Interviewer: The target is a SnoaL-like domain-containing protein.

Target sequence: MSIELPKPIADYVAANARLDADAMLKPFAADAVFLDNGKRFEGHDEIRKLFEEEVIAVKAVFMPEAIRREDGQVVVEGPAHGDFPGSPIRFTYRFTLETDAIKALEVTA

Starting binder sequence: SRLSSREIVEALFRESELVREFAERFGVTPEDVVRAVSLEELEEIRRRGAGIFAVPRLVKKALEAKAQ

The predicted pose of the binder on its target:
Amino acid sequence: MSIELPKPIADYVAANARLDADAMLKPFAADAVFLDNGKRFEGHDEIRKLFEEEVIAVKAVFMPEAIRREDGQVVVEGPAHGDFPGSPIRFTYRFTLETDAIKALEVTA
Amino acid sequence: SRLSSREIVEALFRESELVREFAERFGVTPEDVVRAVSLEELEEIRRRGAGIFAVPRLVKKALEAKAQ
């Protein structure tokens, strides 16, 4: 089963599968905002630290299963597998895209 | 002015439903976390927030420490 993803999201997902923090960051706009369970990280420096110190630290890999558009956002759902108890955990990613970049991403479980 | 490990863990359990849900699911107590996770790491989690990735890692450390 394959899901068609907008290019910046597809690039993010592919980079995450390689646990490549620099590549994961590249689709994000310079002033992008990442919301991790309500906690705000602004700009590439803060988001890179989140990727390196949180996501890669537990080898979390998000595997999209469903996509829909809602309120001007692209909502992608699926499991995240990683080195943590309860793996996999189903995540909801809400992407706000601007042009061909991720302007905002909110992740909830 | 600097919080102790116990104070940070108590705050995390009080303030984060995600922490409480994961801890309860896997039988992890605040004391387990205090024993398993360094003050420095607890301060970092407190500062950044108990996010969707940090909480499972916290619980994992507590479970590993209990298994020893």
């Amino acid at each position: 089963m394959s899901i068609e993803l907008p290019k910046p999201i597809a690039d993010y997902v592919a980079a995450n599968a390689r646990l490549d923090a620099d590549a994961m960051l590249k689709p994000f706009a310079a002033d992008a905002v990442f919301l991790d369970n309500g906690k705000r990280f602004e700009g590439h420096d803060e988001i890179r630290k989140l990727f390196e110190e949180e996501v890669i630290a537990v080898k979390a890999v998000f595997m999209p299963e469903a996509i829909r558009r809602e309120d001007g956002q692209v909502v992608v759902e699926g499991p995240a597998h990683g080195d943590f108890p309860g793996s996999p955990i189903r995540f909801t990613y809400r992407f706000t895209l601007e042009t061909d970049a991720i302007k905002a991403l909110e992740v909830t479980a | 002015s600097r919080l102790s490990s116990r104070e940070i863990v108590e705050a995390l359990f009080r303030e984060s439903e995600l922490v409480r849900e994961f801890a309860e699911r896997f039988g992890v107590t605040p004391e387990d976390v205090v024993r398993a996770v360094s003050l420095e790491e607890l301060e970092e989690i407190r500062r950044r927030g108990a996010g969707i990735f940090a909480v499972p890692r916290l619980v994992k450390k507590a479970l590993e420490a209990k298994a020893q």

Designer: Every structure and binding outcome here is computed, not measured.

Interviewer: Does I52K in the binder weaken or strengthen binding to the target?

Designer: It weakens predicted binding. The edit replaces a hydrophobic side chain in helix 5 with a charged one. Neither version can be placed reliably on the target, so no contact explains the loss.

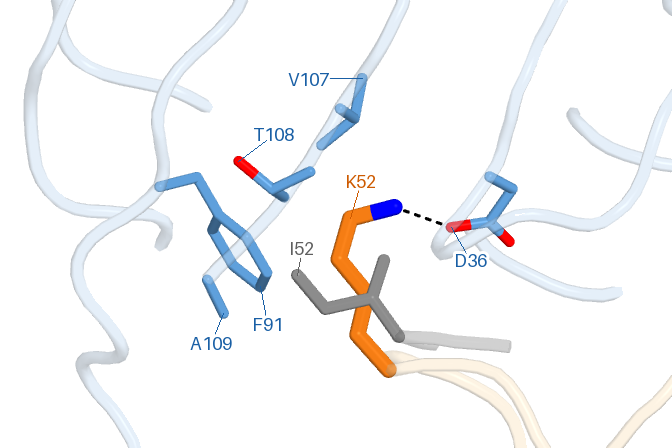
I52K, with the old side chain gray, the new one orange, and target residues including D36, F91 and V107 blue. Only one of the repeated predictions is pictured each time, with dashes for its possible hydrogen bonds; the discussion ignores those that don't recur across predictions.

Interviewer: Suppose someone swaps in F26D and F53L. Is that an upgrade?

Designer: No, a predicted downgrade. Helices 2 and 5 each lose an aromatic ring, and the binding arrangement remains uncertain. The edits come together, so neither can be blamed alone.

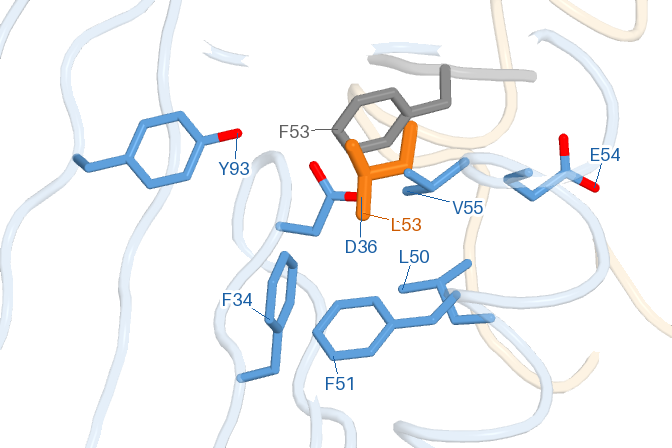
F53L, shown with target residues including F34, L50 and V55.

Interviewer: What is the net effect of L18V?

Designer: A net loss in predicted binding. Valine is shorter than leucine and generally less suited to a helix, here helix 2. Without a dependable model of either complex, those are only possible reasons.

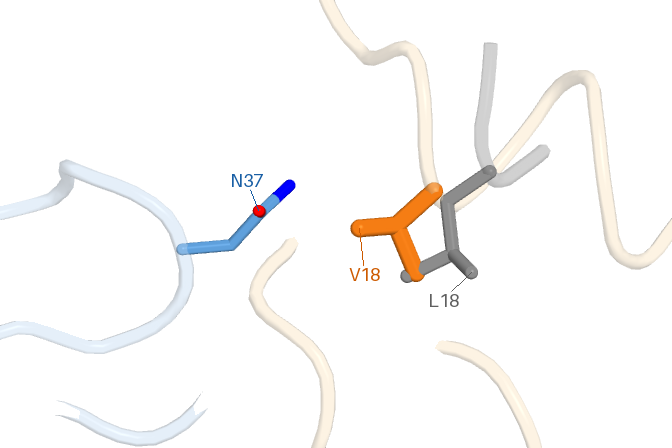
L18V, shown with target N37.

Interviewer: Would R25S help or hurt the interaction?

Designer: Neither, really, in the prediction. A long, positive side chain in helix 2 becomes small and polar, and the binder's placement stays unresolved. The edit is not kept.

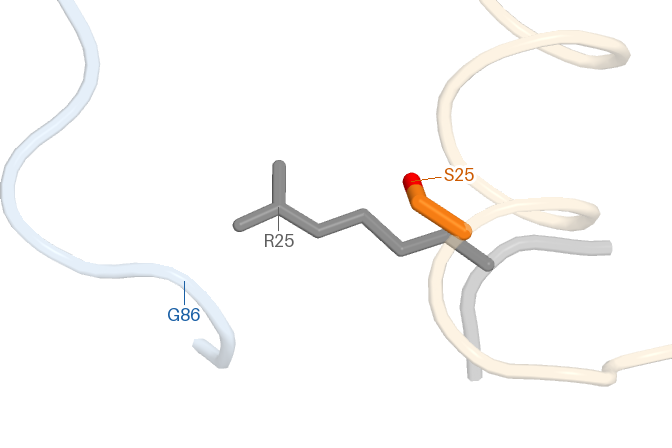
R25S, shown with target G86.

Interviewer: What happens when the binder carries R48N?

Designer: Predicted binding stays about level. Helix 4 trades a positive charge for a neutral amide, with no trustworthy contacts to compare before or after.

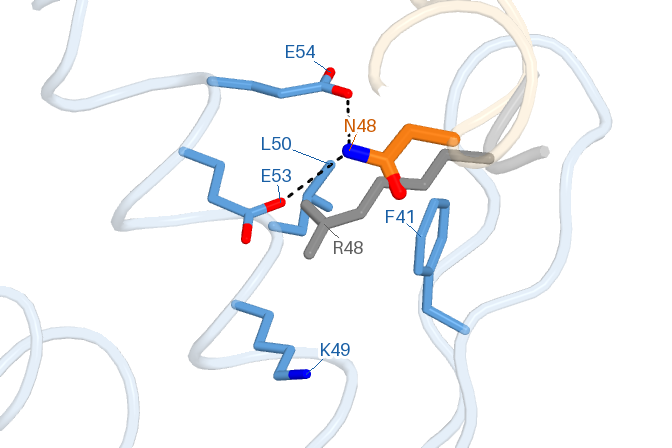
R48N, shown with target residues including F41, E53 and E54.

Interviewer: Does G51K weaken or strengthen binding?

Designer: It is predicted to weaken it. Lysine adds bulk and charge to the loop before helix 5 and allows less backbone freedom than glycine, though the complex is too uncertain to show what matters. The starting design remains the running best.

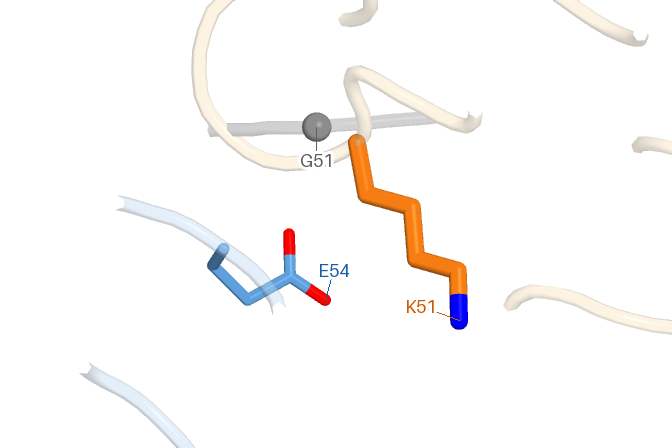
G51K, with the old binder laid onto the new pose and target E54 drawn.

Interviewer: Would swapping in P56L be an upgrade?

Designer: Yes, a large predicted upgrade. The binder now has a well-defined position, with L56 in helix 5 resting against target F84 and I89. Proline lacks the backbone NH used in helical hydrogen bonds, so leucine may both steady the helix and supply a hydrophobic side chain of suitable size. This variant becomes the running best.

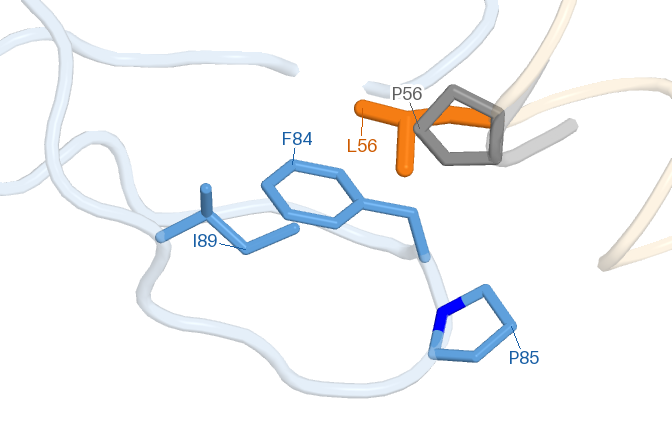
P56L, shown with target F84, P85 and I89.

Interviewer: What is the net effect of adding F53W to the running best?

Designer: A net gain in predicted binding. In helix 5, binder F53 touches target D36, E54, V55, A60 and F91. Tryptophan gives up D36, keeps the others, and reaches target V58 and F84. The larger ring seems to fill this mostly hydrophobic pocket better. Binder K60 loses contact with target D83, but the edit is carried forward.

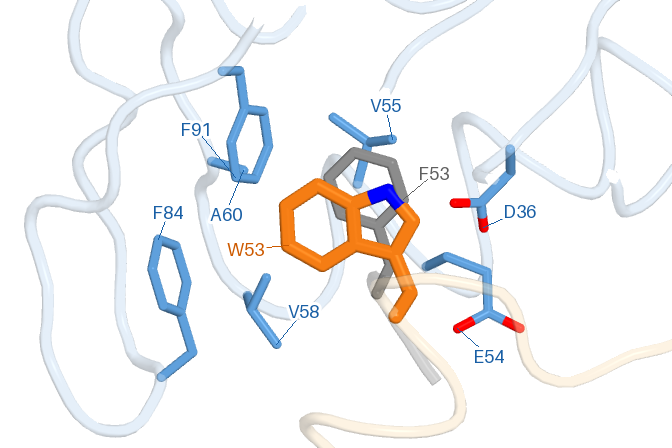
F53W, shown with target residues including V55, V58, F84 and F91.

Interviewer: Would G51N help or hurt?

Designer: It hurts predicted binding badly. The loop glycine only grazes target D36, N37 and K39, yet with asparagine the binder no longer has a reliable placement. Since lysine also does worse here, I infer that the loop needs glycine's small size or flexibility. G51 stays.

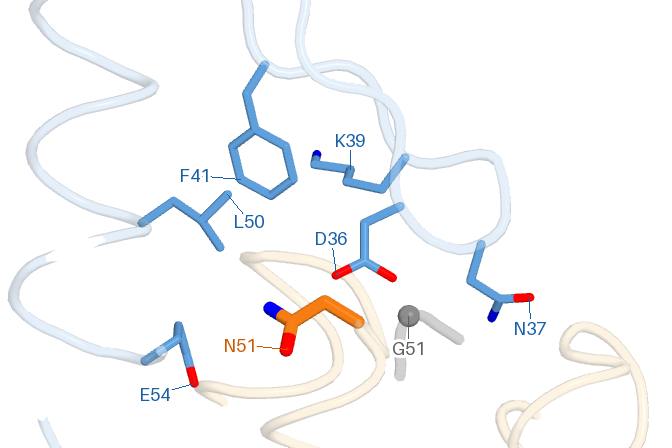
G51N, shown with target residues including D36, N37 and K39.

Interviewer: What happens when the binder carries F26M and V59I together?

Designer: Binding is expected to improve. In helix 2, methionine meets target P85 and G86, as phenylalanine does. In helix 5, isoleucine keeps valine's contact with target P85. Meanwhile, binder F22 takes over from I52 in touching target A109. The fit around the target's loop may be snugger, but the contacts don't establish that or single out either edit. Both are kept.

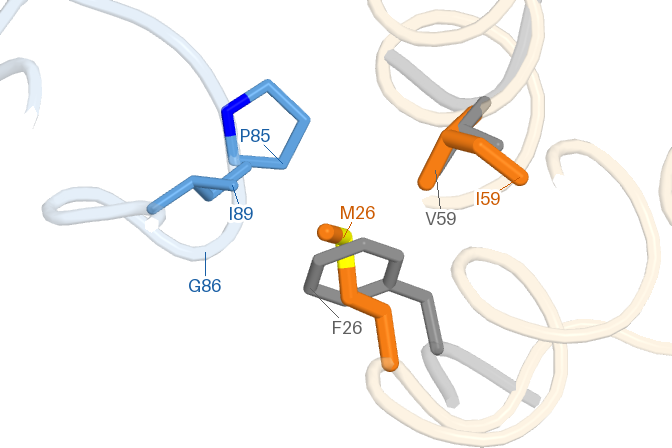
F26M and V59I, shown with target P85, G86 and I89.

Interviewer: Does L56Y weaken or strengthen binding?

Designer: It sharply weakens predicted binding. Leucine nestles against target F84 and I89, whereas the tyrosine variant cannot be positioned with confidence. Its bigger, rigid ring and polar hydroxyl may not fit that hydrophobic spot, so L56 stays.

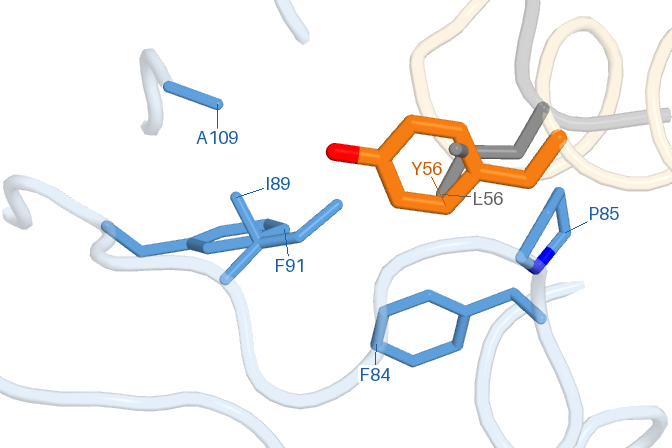
L56Y, shown with target residues including F84, I89 and F91.

Interviewer: Suppose someone swaps in I52V. Is that an upgrade?

Designer: No, a predicted downgrade. Binder I52 makes a backbone hydrogen bond to target D36 and lies against target F91, V107 and T108, all on strands. Valine keeps the bond and F91 but trades V107 and T108 for A109.

Elsewhere, binder W53 gains target F34, D36 and V107 while losing V58, and binder F22 and M26 lose target A109 and G86, respectively. Being one carbon smaller, valine may cover the strands less well and let the binder shift. The edit is dropped.

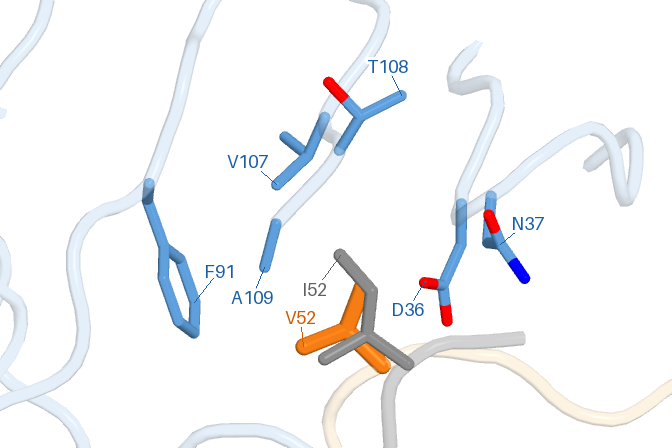
I52V, shown with target residues including F91, V107, T108 and A109.

Interviewer: What is the net effect of altering the running best with W53F?

Designer: A net loss in predicted binding. Returning to phenylalanine gives up target F84 while keeping the position's other contacts, and binder I52 picks up target A109. Comparisons in both directions now favor tryptophan, and both involve target F84, suggesting that reaching this ring matters. W53 stays.

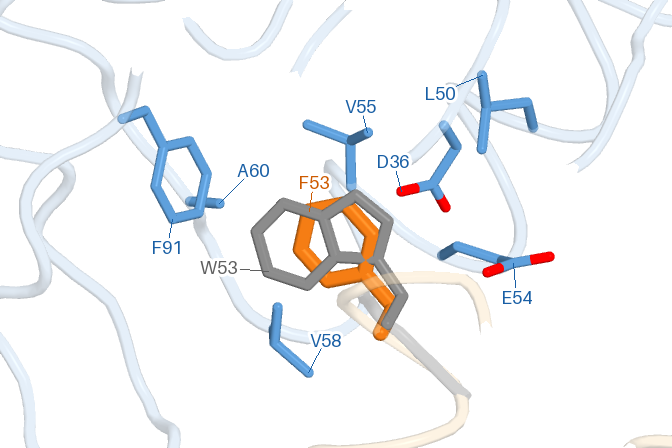
W53F, shown with target residues including V55, V58, A60 and F91.

Interviewer: Would M26W help or hurt?

Designer: It hurts a great deal in the prediction. Tryptophan keeps target P85 and G86 and adds I89, but binder F22 loses both target I89 and A109. Binder W53 also trades target V58 for F34 and D36. The double ring, bulkier than either methionine or phenylalanine, may displace its neighbor, so a new contact can come at the expense of others. M26 stays.

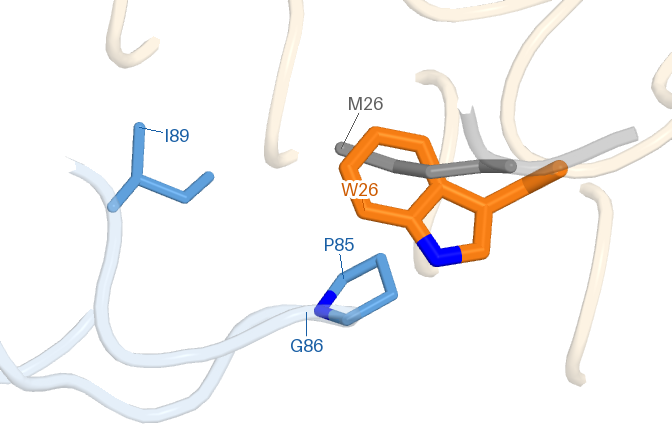
M26W, shown with target P85, G86 and I89.

Interviewer: What happens to binding with L63Y?

Designer: It is expected to stay about level. In helix 5, leucine just brushes target P85, while tyrosine makes fuller contact. Binder R48 leaves target K39 and forms a salt bridge with target E53, and binder W53 exchanges target A60 and F84 for F34 and D36. The gains and losses may cancel, and the running best is unchanged.

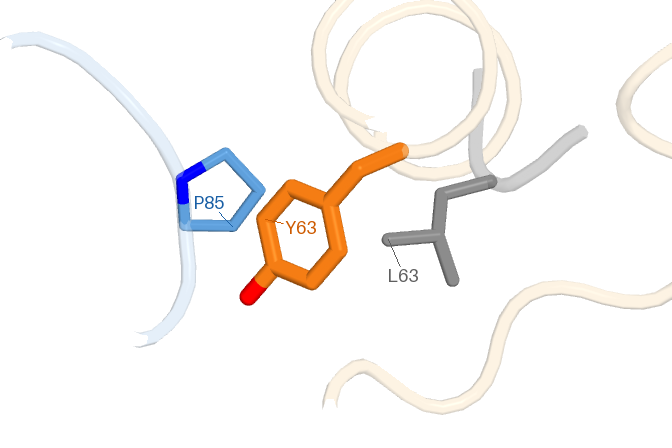
L63Y, shown with target P85.

Interviewer: Does I52L weaken or strengthen binding?

Designer: It weakens modelled binding. Leucine retains isoleucine's contacts and adds target N37 and A109. Binder R48 gains salt bridges with target E53 and E54, and binder W53 reaches target F34. However, binder F22, M26 and R48 lose target A109, G86 and K39, respectively.

The contacts alone don't explain the result. Valine causes the same losses at binder F22 and M26, which hints that isoleucine's particular shape helps seat helix 2. I52 stays.

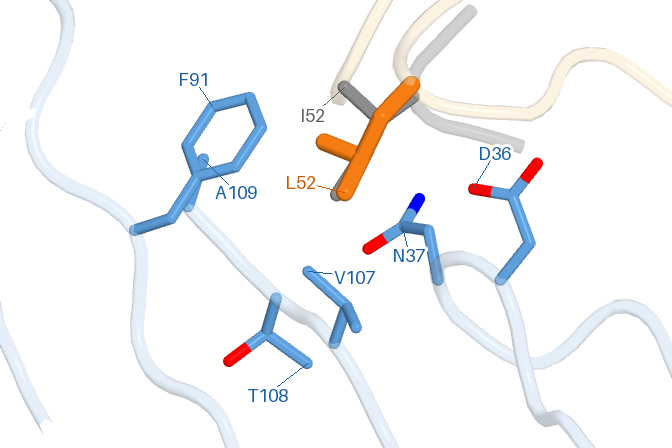
I52L, shown with target residues including N37, F91, V107 and A109.

Interviewer: Would W53H together with L56I be an upgrade?

Designer: No, a large predicted downgrade. Binder W53 and L56 both touch target F84 and nearby hydrophobic residues, and with both replaced there is no dependable binding arrangement. Histidine is smaller and more polar than tryptophan, and isoleucine branches closer to the backbone than leucine. Either or both could be responsible, and neither is kept.

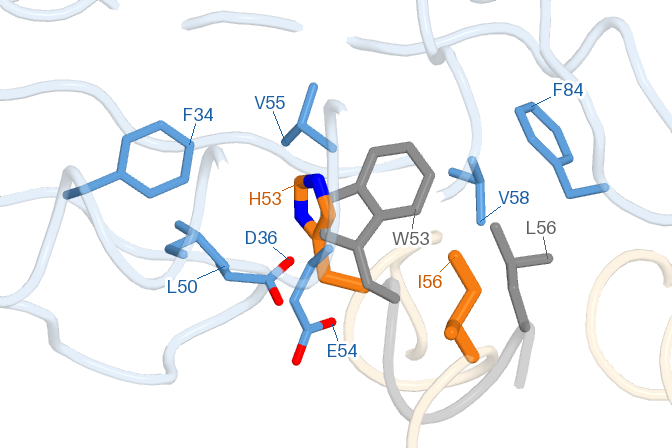
W53H and L56I, shown with target residues including V55, V58 and F84.

Interviewer: What is the net effect of K60R?

Designer: A net gain in predicted binding. Both side chains extend from helix 5 to touch target P85, but arginine also hydrogen-bonds to the backbone of target D83. Its longer reach and broad guanidinium group probably suit a backbone carbonyl in this loop. The edit is kept.

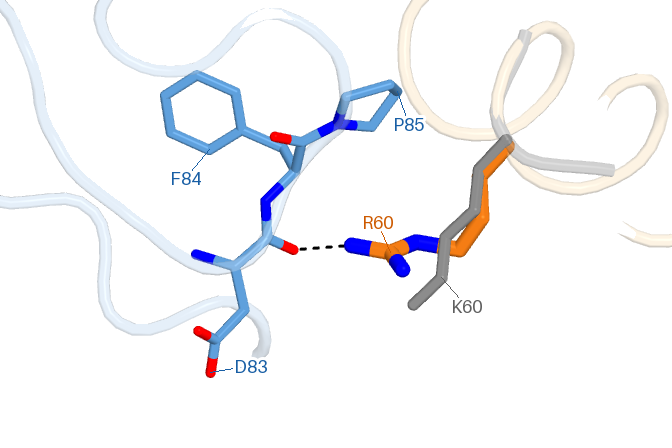
K60R, shown with target D83, F84 and P85.

Interviewer: Which design is best overall?

Designer: The one carrying F26M, F53W, P56L, V59I and K60R. It is predicted to bind far better than the start, and its interface is modelled with confidence.

Final binder sequence: SRLSSREIVEALFRESELVREFAERMGVTPEDVVRAVSLEELEEIRRRGAGIWAVLRLIRKALEAKAQ

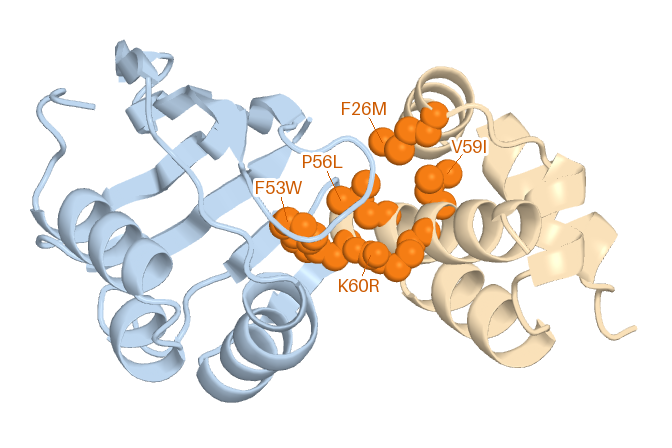
The whole final complex, with the target pale blue, the binder pale orange, and side chains that differ from the start as orange spheres.

Interviewer: What does this target want from a binder?

Designer: The predictions favor a closely fitted hydrophobic face on helix 5. That means isoleucine at 52 against target F91, V107 and T108, tryptophan at 53 spanning target V55, V58, F84 and F91, and leucine at 56 against target F84 and I89.

Around target P85, they favor medium-sized hydrophobic side chains, with binder M26 and I59 supported only as a pair, and arginine at 60 to reach the target's D83 backbone. In the final model, binder A50 and I52 make backbone hydrogen bonds to target N37 and D36. Binder F22 covers target I89 and A109, and binder R57 forms a salt bridge with target E54, though no variant tests those two positions.

The predictions argue against replacing binder G51, putting proline or tyrosine at 56, or putting tryptophan at 26. Even conservative edits, such as valine or leucine at 52 and phenylalanine at 53, lower predicted binding, so side-chain shape appears to matter along with hydrophobicity.